Nanobody replacements against a Psychrobacter HEPN domain-containing protein

Target, the HEPN domain-containing protein: MSVSNSDLEGAAARLFPQPEMIIDEATQRACVNRKYYITYHCLLSIIEEHFPSYDMSNEGMFGNTGSHNRVYLVFDDIYKNTKCKNAQRLSIKFTNFLSKRHKADYALNEDFSEFDYKQALKFAIDIPELADNIAEVQKQKAI

Starting binder, a 113-residue nanobody (VHH): DVQLVESGGGLVQPGGSLRLSCAASESYFSKLPWAWYRQGPGEQRELVAVIFPSDSTLYADSVKGRFTISRDNAKNMVYLLMSNLRPEDTAVYYCNRFEGGPWGQGTQVTVSS

Folding the sequences together gives this model.
Amino acid sequence: MSVSNSDLEGAAARLFPQPEMIIDEATQRACVNRKYYITYHCLLSIIEEHFPSYDMSNEGMFGNTGSHNRVYLVFDDIYKNTKCKNAQRLSIKFTNFLSKRHKADYALNEDFSEFDYKQALKFAIDIPELADNIAEVQKQKAI
Amino acid sequence: DVQLVESGGGLVQPGGSLRLSCAASESYFSKLPWAWYRQGPGEQRELVAVIFPSDSTLYADSVKGRFTISRDNAKNMVYLLMSNLRPEDTAVYYCNRFEGGPWGQGTQVTVSS
Repeated sequence: MSVSNSDLEGAAARLFPQPEMIIDEATQRACVNRKYYITYHCLLSIIEEHFPSYDMSNEGMFGNTGSHNRVYLVFDDIYKNTKCKNAQRLSIKFTNFLSKRHKADYALNEDFSEFDYKQALKFAIDIPELADNIAEVQKQKAI
Repeated sequence: DVQLVESGGGLVQPGGSLRLSCAASESYFSKLPWAWYRQGPGEQRELVAVIFPSDSTLYADSVKGRFTISRDNAKNMVYLLMSNLRPEDTAVYYCNRFEGGPWGQGTQVTVSS
């Protein structure tokens, strides 16, 4: 591994030190892209470390649905099996963030609104917090 | 191959309602998220609603409170109940697995102004 999740966080912080102050739409779209991928890799690490029974390959229980899609499917399944509300919230928020990132990356003929941007920034904060809470609960079960 | 047949579209007045149906030939139907997308004239296809295997749901902000996604795992059917329709809801509506393909023919919804 040539870079860590922490390295990616540091790079984004240097590129976008005050994301709430960005008003240029193209810059906002780039910021959403980087924050999304940091969040995605954070969630992959949590799944690998705390929920290793989930096979994230095309051969796992979710099949060939795409690597990003399998992330929210894992947390949806955790909710289905345990009724952990934080897992449900995470699955829904990450699905929405994935949709915002797709809009930011590919929907160049559509307006990426201040509402879209503020929501994406909030997801980048909320999702890791939910993930940490879920991981902490899972650690207690292992003890 | 997944085959998708959307139906239930039509012409409706503003404030009206429609219920869209989607028949999916998918052996993993109950284990996948299902979604409705729409594509207006000259626009890119956009996500409208998702239903997860847990029955959790997600809606685009523009339709929240007006549209309801549901499914019937026994019949491999996905539904979209649309109420309080507006002219900007005019589009071809498609169902699919979330982030999947291929696509069906879609069903046209036209809300006259």

The target site is largely helical, including Y72, L73, D76, Y79 and a stretch from Q88 to H102, with loops around M61 to T65 and E110. Numbering is sequential along each chain, not an antibody scheme. All structures and binding effects here are computed, not measured. Each mutant is built on and compared with the reference, the best design so far, initially the starting binder.

Per the model, S56D in CDR2 probably impairs recognition of the target. Neither the starting binder nor this mutant is placed reliably, so contacts cannot explain the cost of the added negative charge. S56 stays.

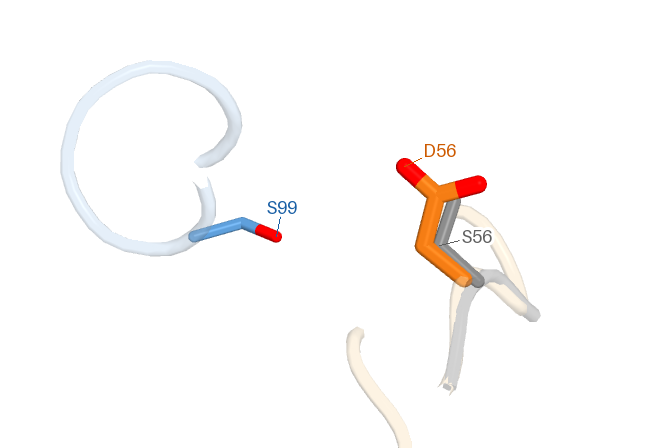
S56D near target S99, with the old binder overlaid on the new pose, the old side chain gray, the new one orange and the target blue. Here and below, any dashes link polar atoms that lie close in one sampled model; the description keeps to bonds found in a majority of the models.

Introduced into this binder, Y28N in CDR1 is a predicted improvement for binding. The nanobody now takes a definite pose, although the smaller, polar N28 makes no lasting target contact that would explain why. This mutant becomes the reference.

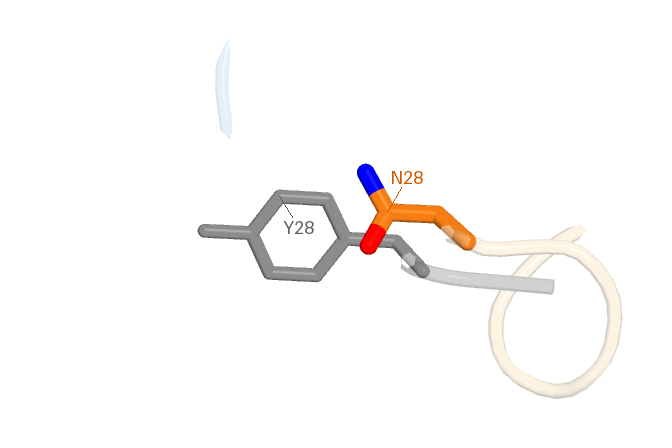
Y28N, with no target residue close enough to draw.

Introducing P53V+S54N in CDR2 is expected to lower binding. In the reference, P53 rests against target L73, while S54 hydrogen-bonds to target D76 through both backbone and side chain and lies against Y79 and K80. The mutant has no dependable pose, perhaps because this turn needs proline's rigidity or serine's compact hydroxyl. Neither replacement is kept.

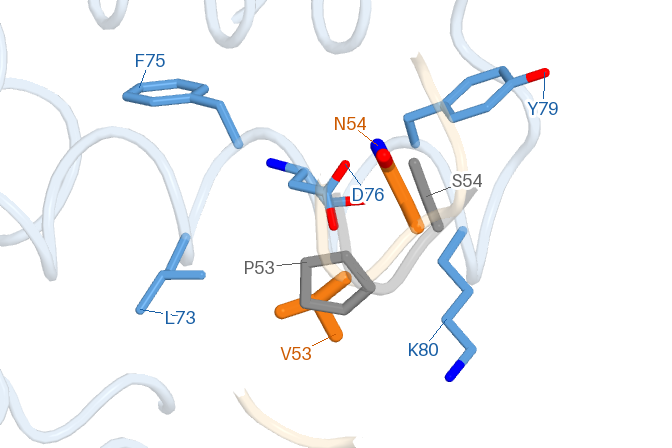
P53V+S54N on the reference pose, beside target L73, D76, Y79 and K80.

Per the model, S54P+F98W probably impairs recognition severely. Proline has neither a hydroxyl nor a backbone NH to offer target D76. In CDR3, tryptophan may be too large for the place F98 occupies against target Y72 and T95. Either could account for the loss of a reliable pose, and the pair is dropped.

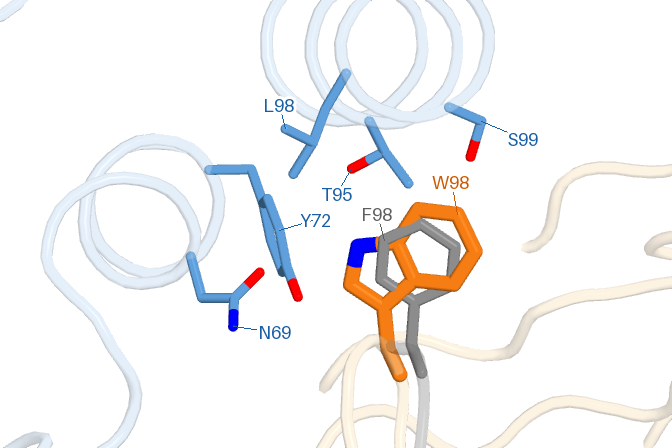
F98W on the reference pose, among target Y72, T95, L98 and S99.

In this binder, P53T+T57G in CDR2 is a large predicted setback, leaving the placement uncertain. Threonine replaces the proline ring against target L73, and glycine removes a side chain that only grazes target I92. Both could loosen the loop, and neither is retained.

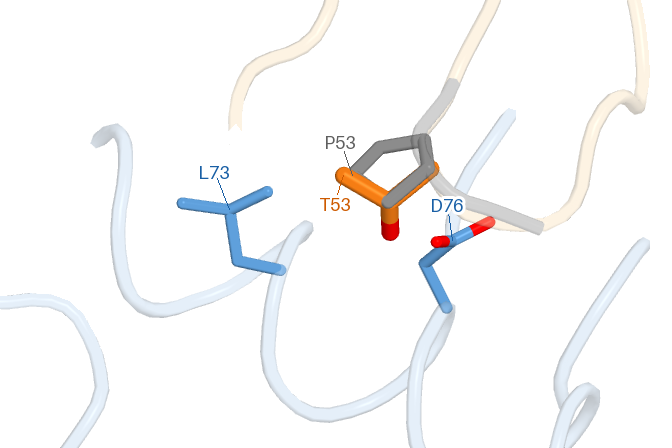
P53T on the reference pose, near target L73 and D76.

Introducing K31R+P33A in CDR1 is expected to raise binding greatly. K31 only brushes target L73, whereas R31 also reaches lightly toward M61 and F62. A33 keeps proline's contact with target Y72 but gives up L73. Elsewhere, binder N28 gains a hydrogen bond to the backbone of target M61, and binder S56 loses its packing against Q88, though it hydrogen-bonds to that residue. CDR1 may settle better against the target loop, but the credit cannot be divided. Both replacements enter the reference.

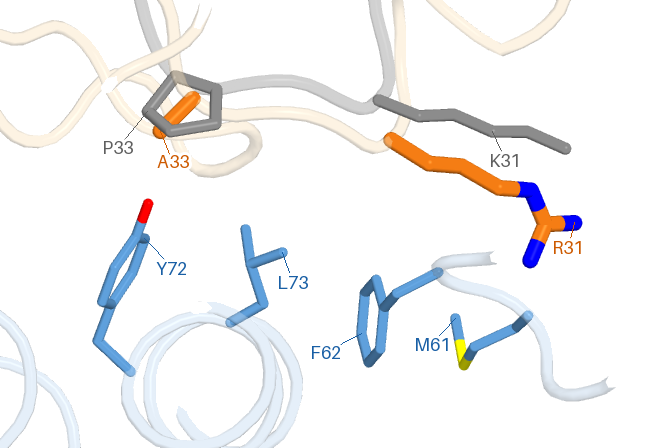
K31R+P33A with target M61, F62, Y72 and L73.

According to the model, R31S+S56R probably weakens recognition sharply, and no clear pose remains. Serine in CDR1 is too short for the light contacts of R31, while arginine in CDR2 puts a long, charged chain where S56 hydrogen-bonds to target Q88. Crowding there is plausible, and the reference stands.

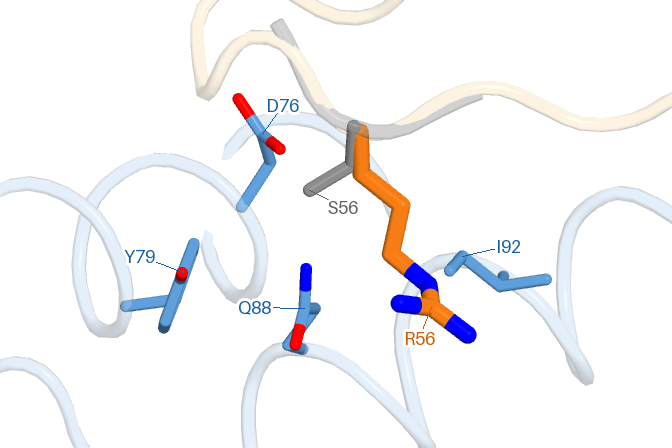
S56R on the reference pose, near target D76, Y79, Q88 and I92.

Introduced alone, L58S in CDR2 is a major setback for predicted binding. L58 lies across target I92, T95 and N96. The mutant docks differently, with S58 hydrogen-bonding to target D76 and touching Y79. This suggests that leucine's nonpolar bulk helps hold the original orientation and that the new bond is poor compensation. L58 stays.

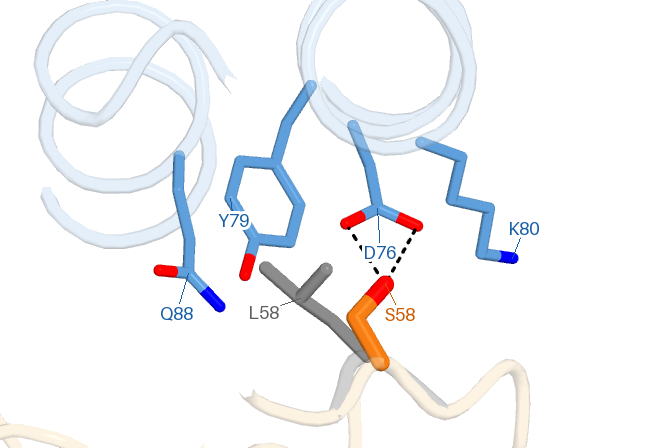
L58S near target D76, Y79, K80 and Q88, with the old binder overlaid on the new pose.

Introducing F52Y in CDR2 should, by the model, lower binding. F52 sits among target Y72, D76, S91, I92 and T95. Tyrosine adds a hydrogen bond to T95 but loses S91, while binder S54 parts from Y79 and binder L58 from T95. In CDR1, N28 trades its bond to the target M61 backbone for one to N64 and meets T65, and R31 presses closer to F62. The extra hydroxyl seems to displace neighboring CDR2 contacts, and it is not kept.

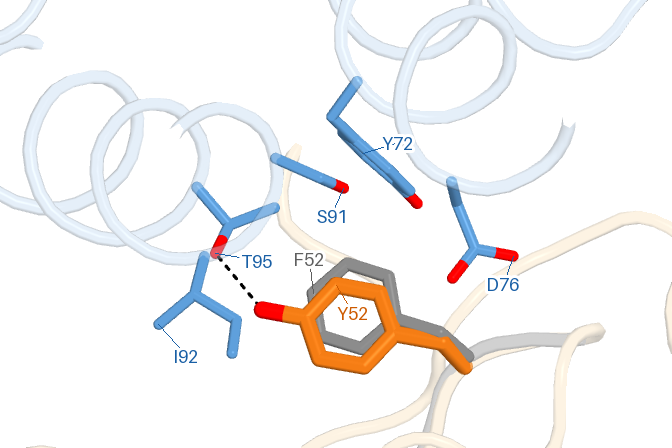
F52Y among target Y72, D76, S91, I92 and T95.

Per the model, A33M+F52E probably impairs recognition badly, with no trustworthy pose. Methionine needs much more room than A33 uses against target Y72. Glutamate removes the F52 ring and would bring a negative charge close to target D76. Crowding or repulsion may be responsible, and both replacements are discarded.

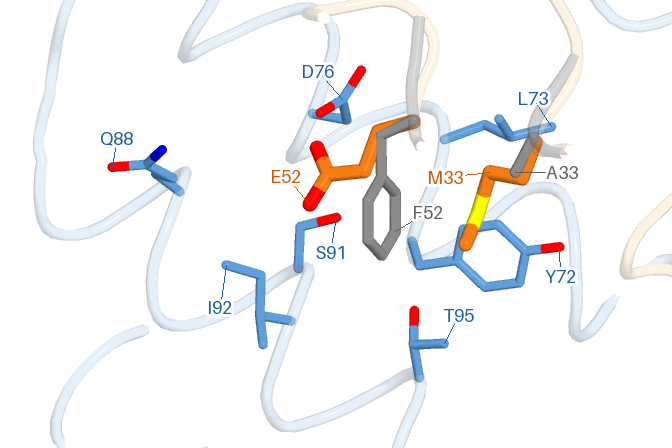
A33M+F52E on the reference pose, near target Y72, L73, D76 and I92.

Introduced into the reference, S54N+F98Y is a large computed setback, and the pose becomes uncertain. Asparagine again replaces the serine bonded to target D76, and tyrosine adds a hydroxyl to the ring lodged against target Y72, T95 and L98. Both spots may be too snug for larger groups. The reference is unchanged.

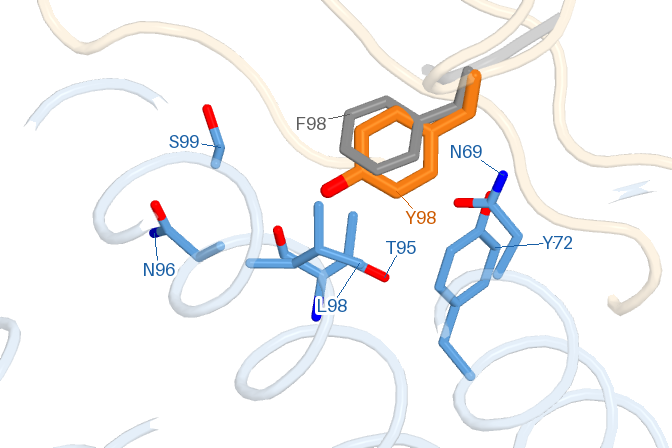
F98Y on the reference pose, among target Y72, T95, L98 and S99.

Introducing T57F+R97Q is predicted to lower binding substantially. T57 in CDR2 only skims target I92, and R97 in CDR3 only skims target N64 and T65. Such faint contacts do not explain why the mutant lacks a settled pose, though the added ring or lost charge might disturb the binder's own loops. Neither is carried forward.

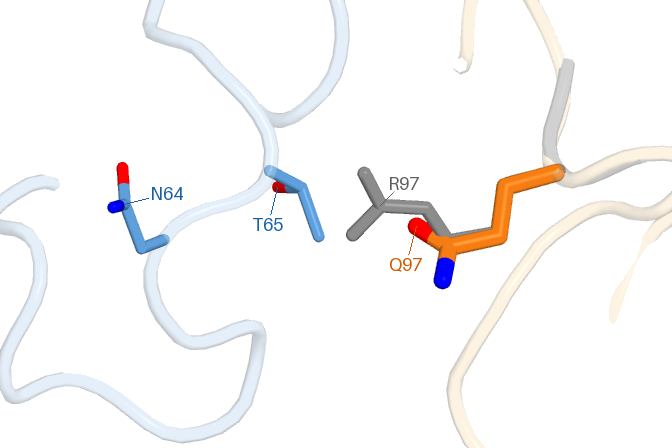
R97Q on the reference pose, near target N64 and T65.

In the model, S56G+L58I in CDR2 probably impairs recognition greatly. Glycine gives up the hydrogen bond to target Q88, leaving only a faint touch. Isoleucine, which branches nearer the backbone than leucine, keeps target I92 and T95 but loses N96. A new bond from binder N28 to the target F62 backbone apparently does not offset these losses, and the pair is dropped.

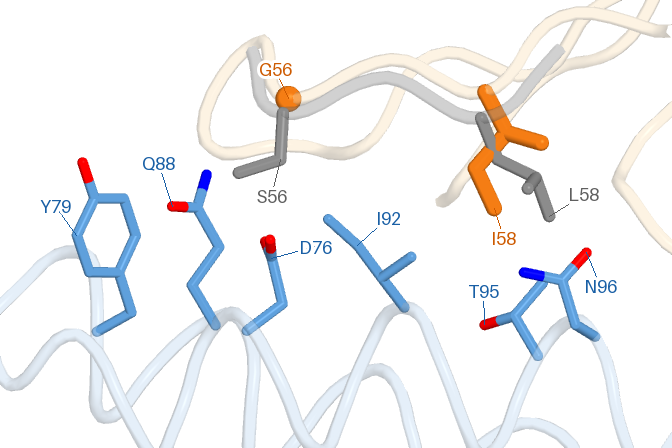
S56G+L58I with target Q88, I92, T95 and N96.

Introduced into this binder, L32I+F52L is a predicted improvement. In CDR1, L32 makes only glancing contact with target F62, T65 and L73, whereas I32 sits firmly against T65. In CDR2, L52 keeps target Y72, D76 and S91 but releases I92 and T95. Binder V50 now reaches T95, and in CDR3, F98 gains target S99 and E99 gains H102, although N28 loses its bond to M61. The smaller leucine may let its neighbors approach more closely. This mutant becomes the reference.

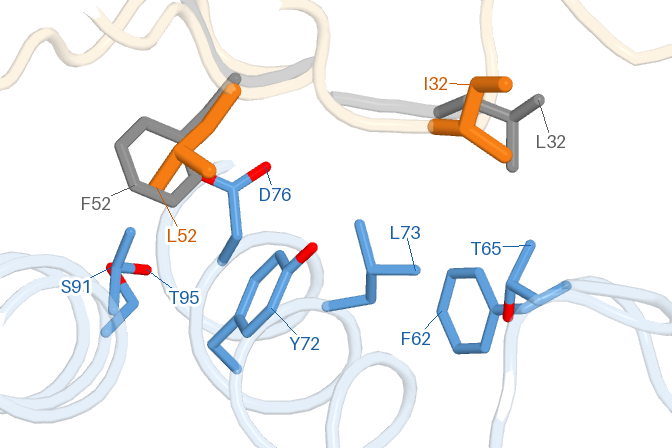
L32I+F52L with target T65, Y72, D76, S91 and T95.

Introducing L52F, which restores phenylalanine while keeping I32, is expected to lower binding. The ring regains target I92 and T95 but loses S91, and binder I32 and V50 come away from T65 and T95, respectively. This isolates a benefit of leucine in this background and supports the idea that a ring holds other residues off the target. L52 stays.

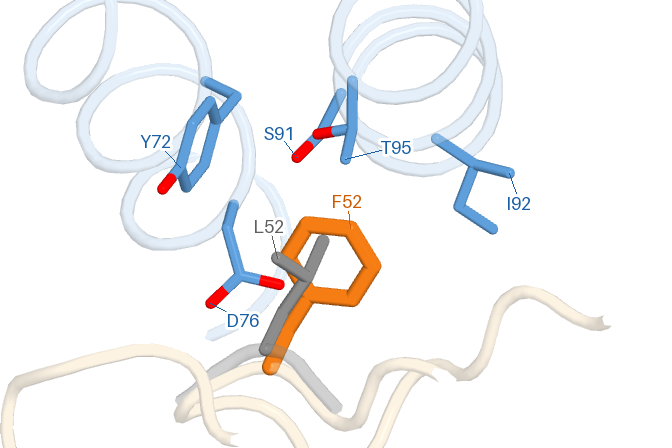
L52F among target Y72, D76, S91, I92 and T95.

Per the model, S54I+S56K in CDR2 probably impairs recognition severely, leaving no reliable pose. Isoleucine cannot reproduce the S54 hydroxyl's bond to target D76, and lysine is much longer than S56, which bonds to target Q88 and rests against I92. Both serines are retained.

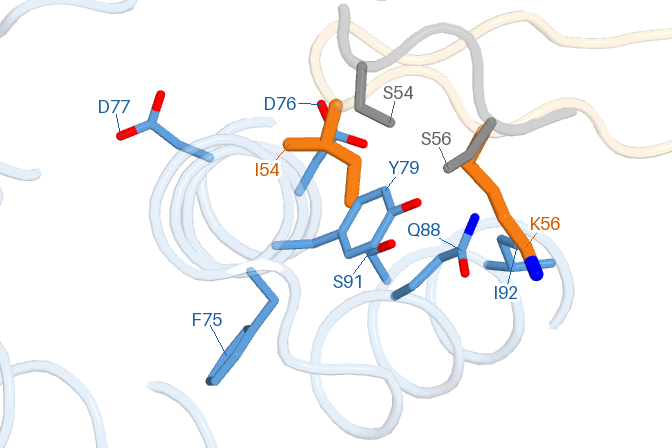
S54I+S56K on the reference pose, near target D76, Y79, Q88 and I92.

The best design carries Y28N+K31R+L32I+P33A+F52L, with a confidently modelled interface and far better predicted binding than the start: DVQLVESGGGLVQPGGSLRLSCAASESNFSRIAWAWYRQGPGEQRELVAVILPSDSTLYADSVKGRFTISRDNAKNMVYLLMSNLRPEDTAVYYCNRFEGGPWGQGTQVTVSS

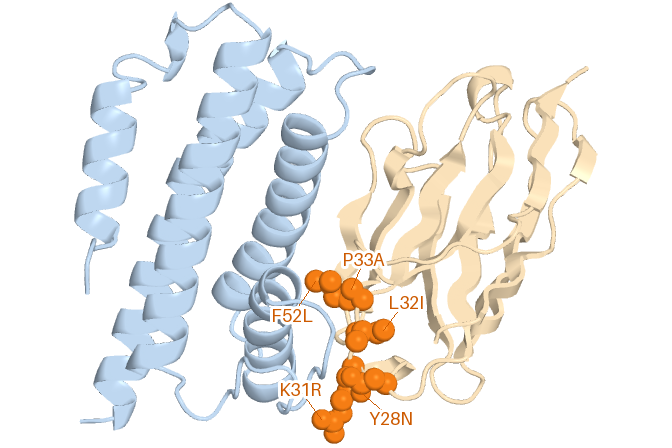
The final complex, with the target pale blue, the binder pale orange and side chains that differ from the start as orange spheres.

Against this target, the predictions favor a compact CDR2. Binder position 52 does best with leucine against target Y72, D76 and S91, leaving room for V50 at T95. Binder P53 covers target L73, and L58 lies against T95 and N96. Small hydroxyl side chains appear to suit binder positions 54 and 56, which hydrogen-bond to target D76 and Q88. Every mutant that replaces either serine fares worse, though most also carry a second replacement.

In CDR1, the favored set is N28, finally bonded to the target F62 backbone, R31, I32 against T65 and a small A33 against Y72. Of these, only N28 is tested alone. In CDR3, the nonpolar ring of F98 meets target Y72, T95, L98 and S99, with binder E99 against L98 and H102. Framework Q44 and D61 touch target E110 and F115 but are untested.

The predictions argue against aromatic rings at binder position 52 and serine at 58 and, less directly, against charge at 52 or 56 and larger side chains at 54 or 98. A new hydrogen bond appears not to pay when it costs the packing around it.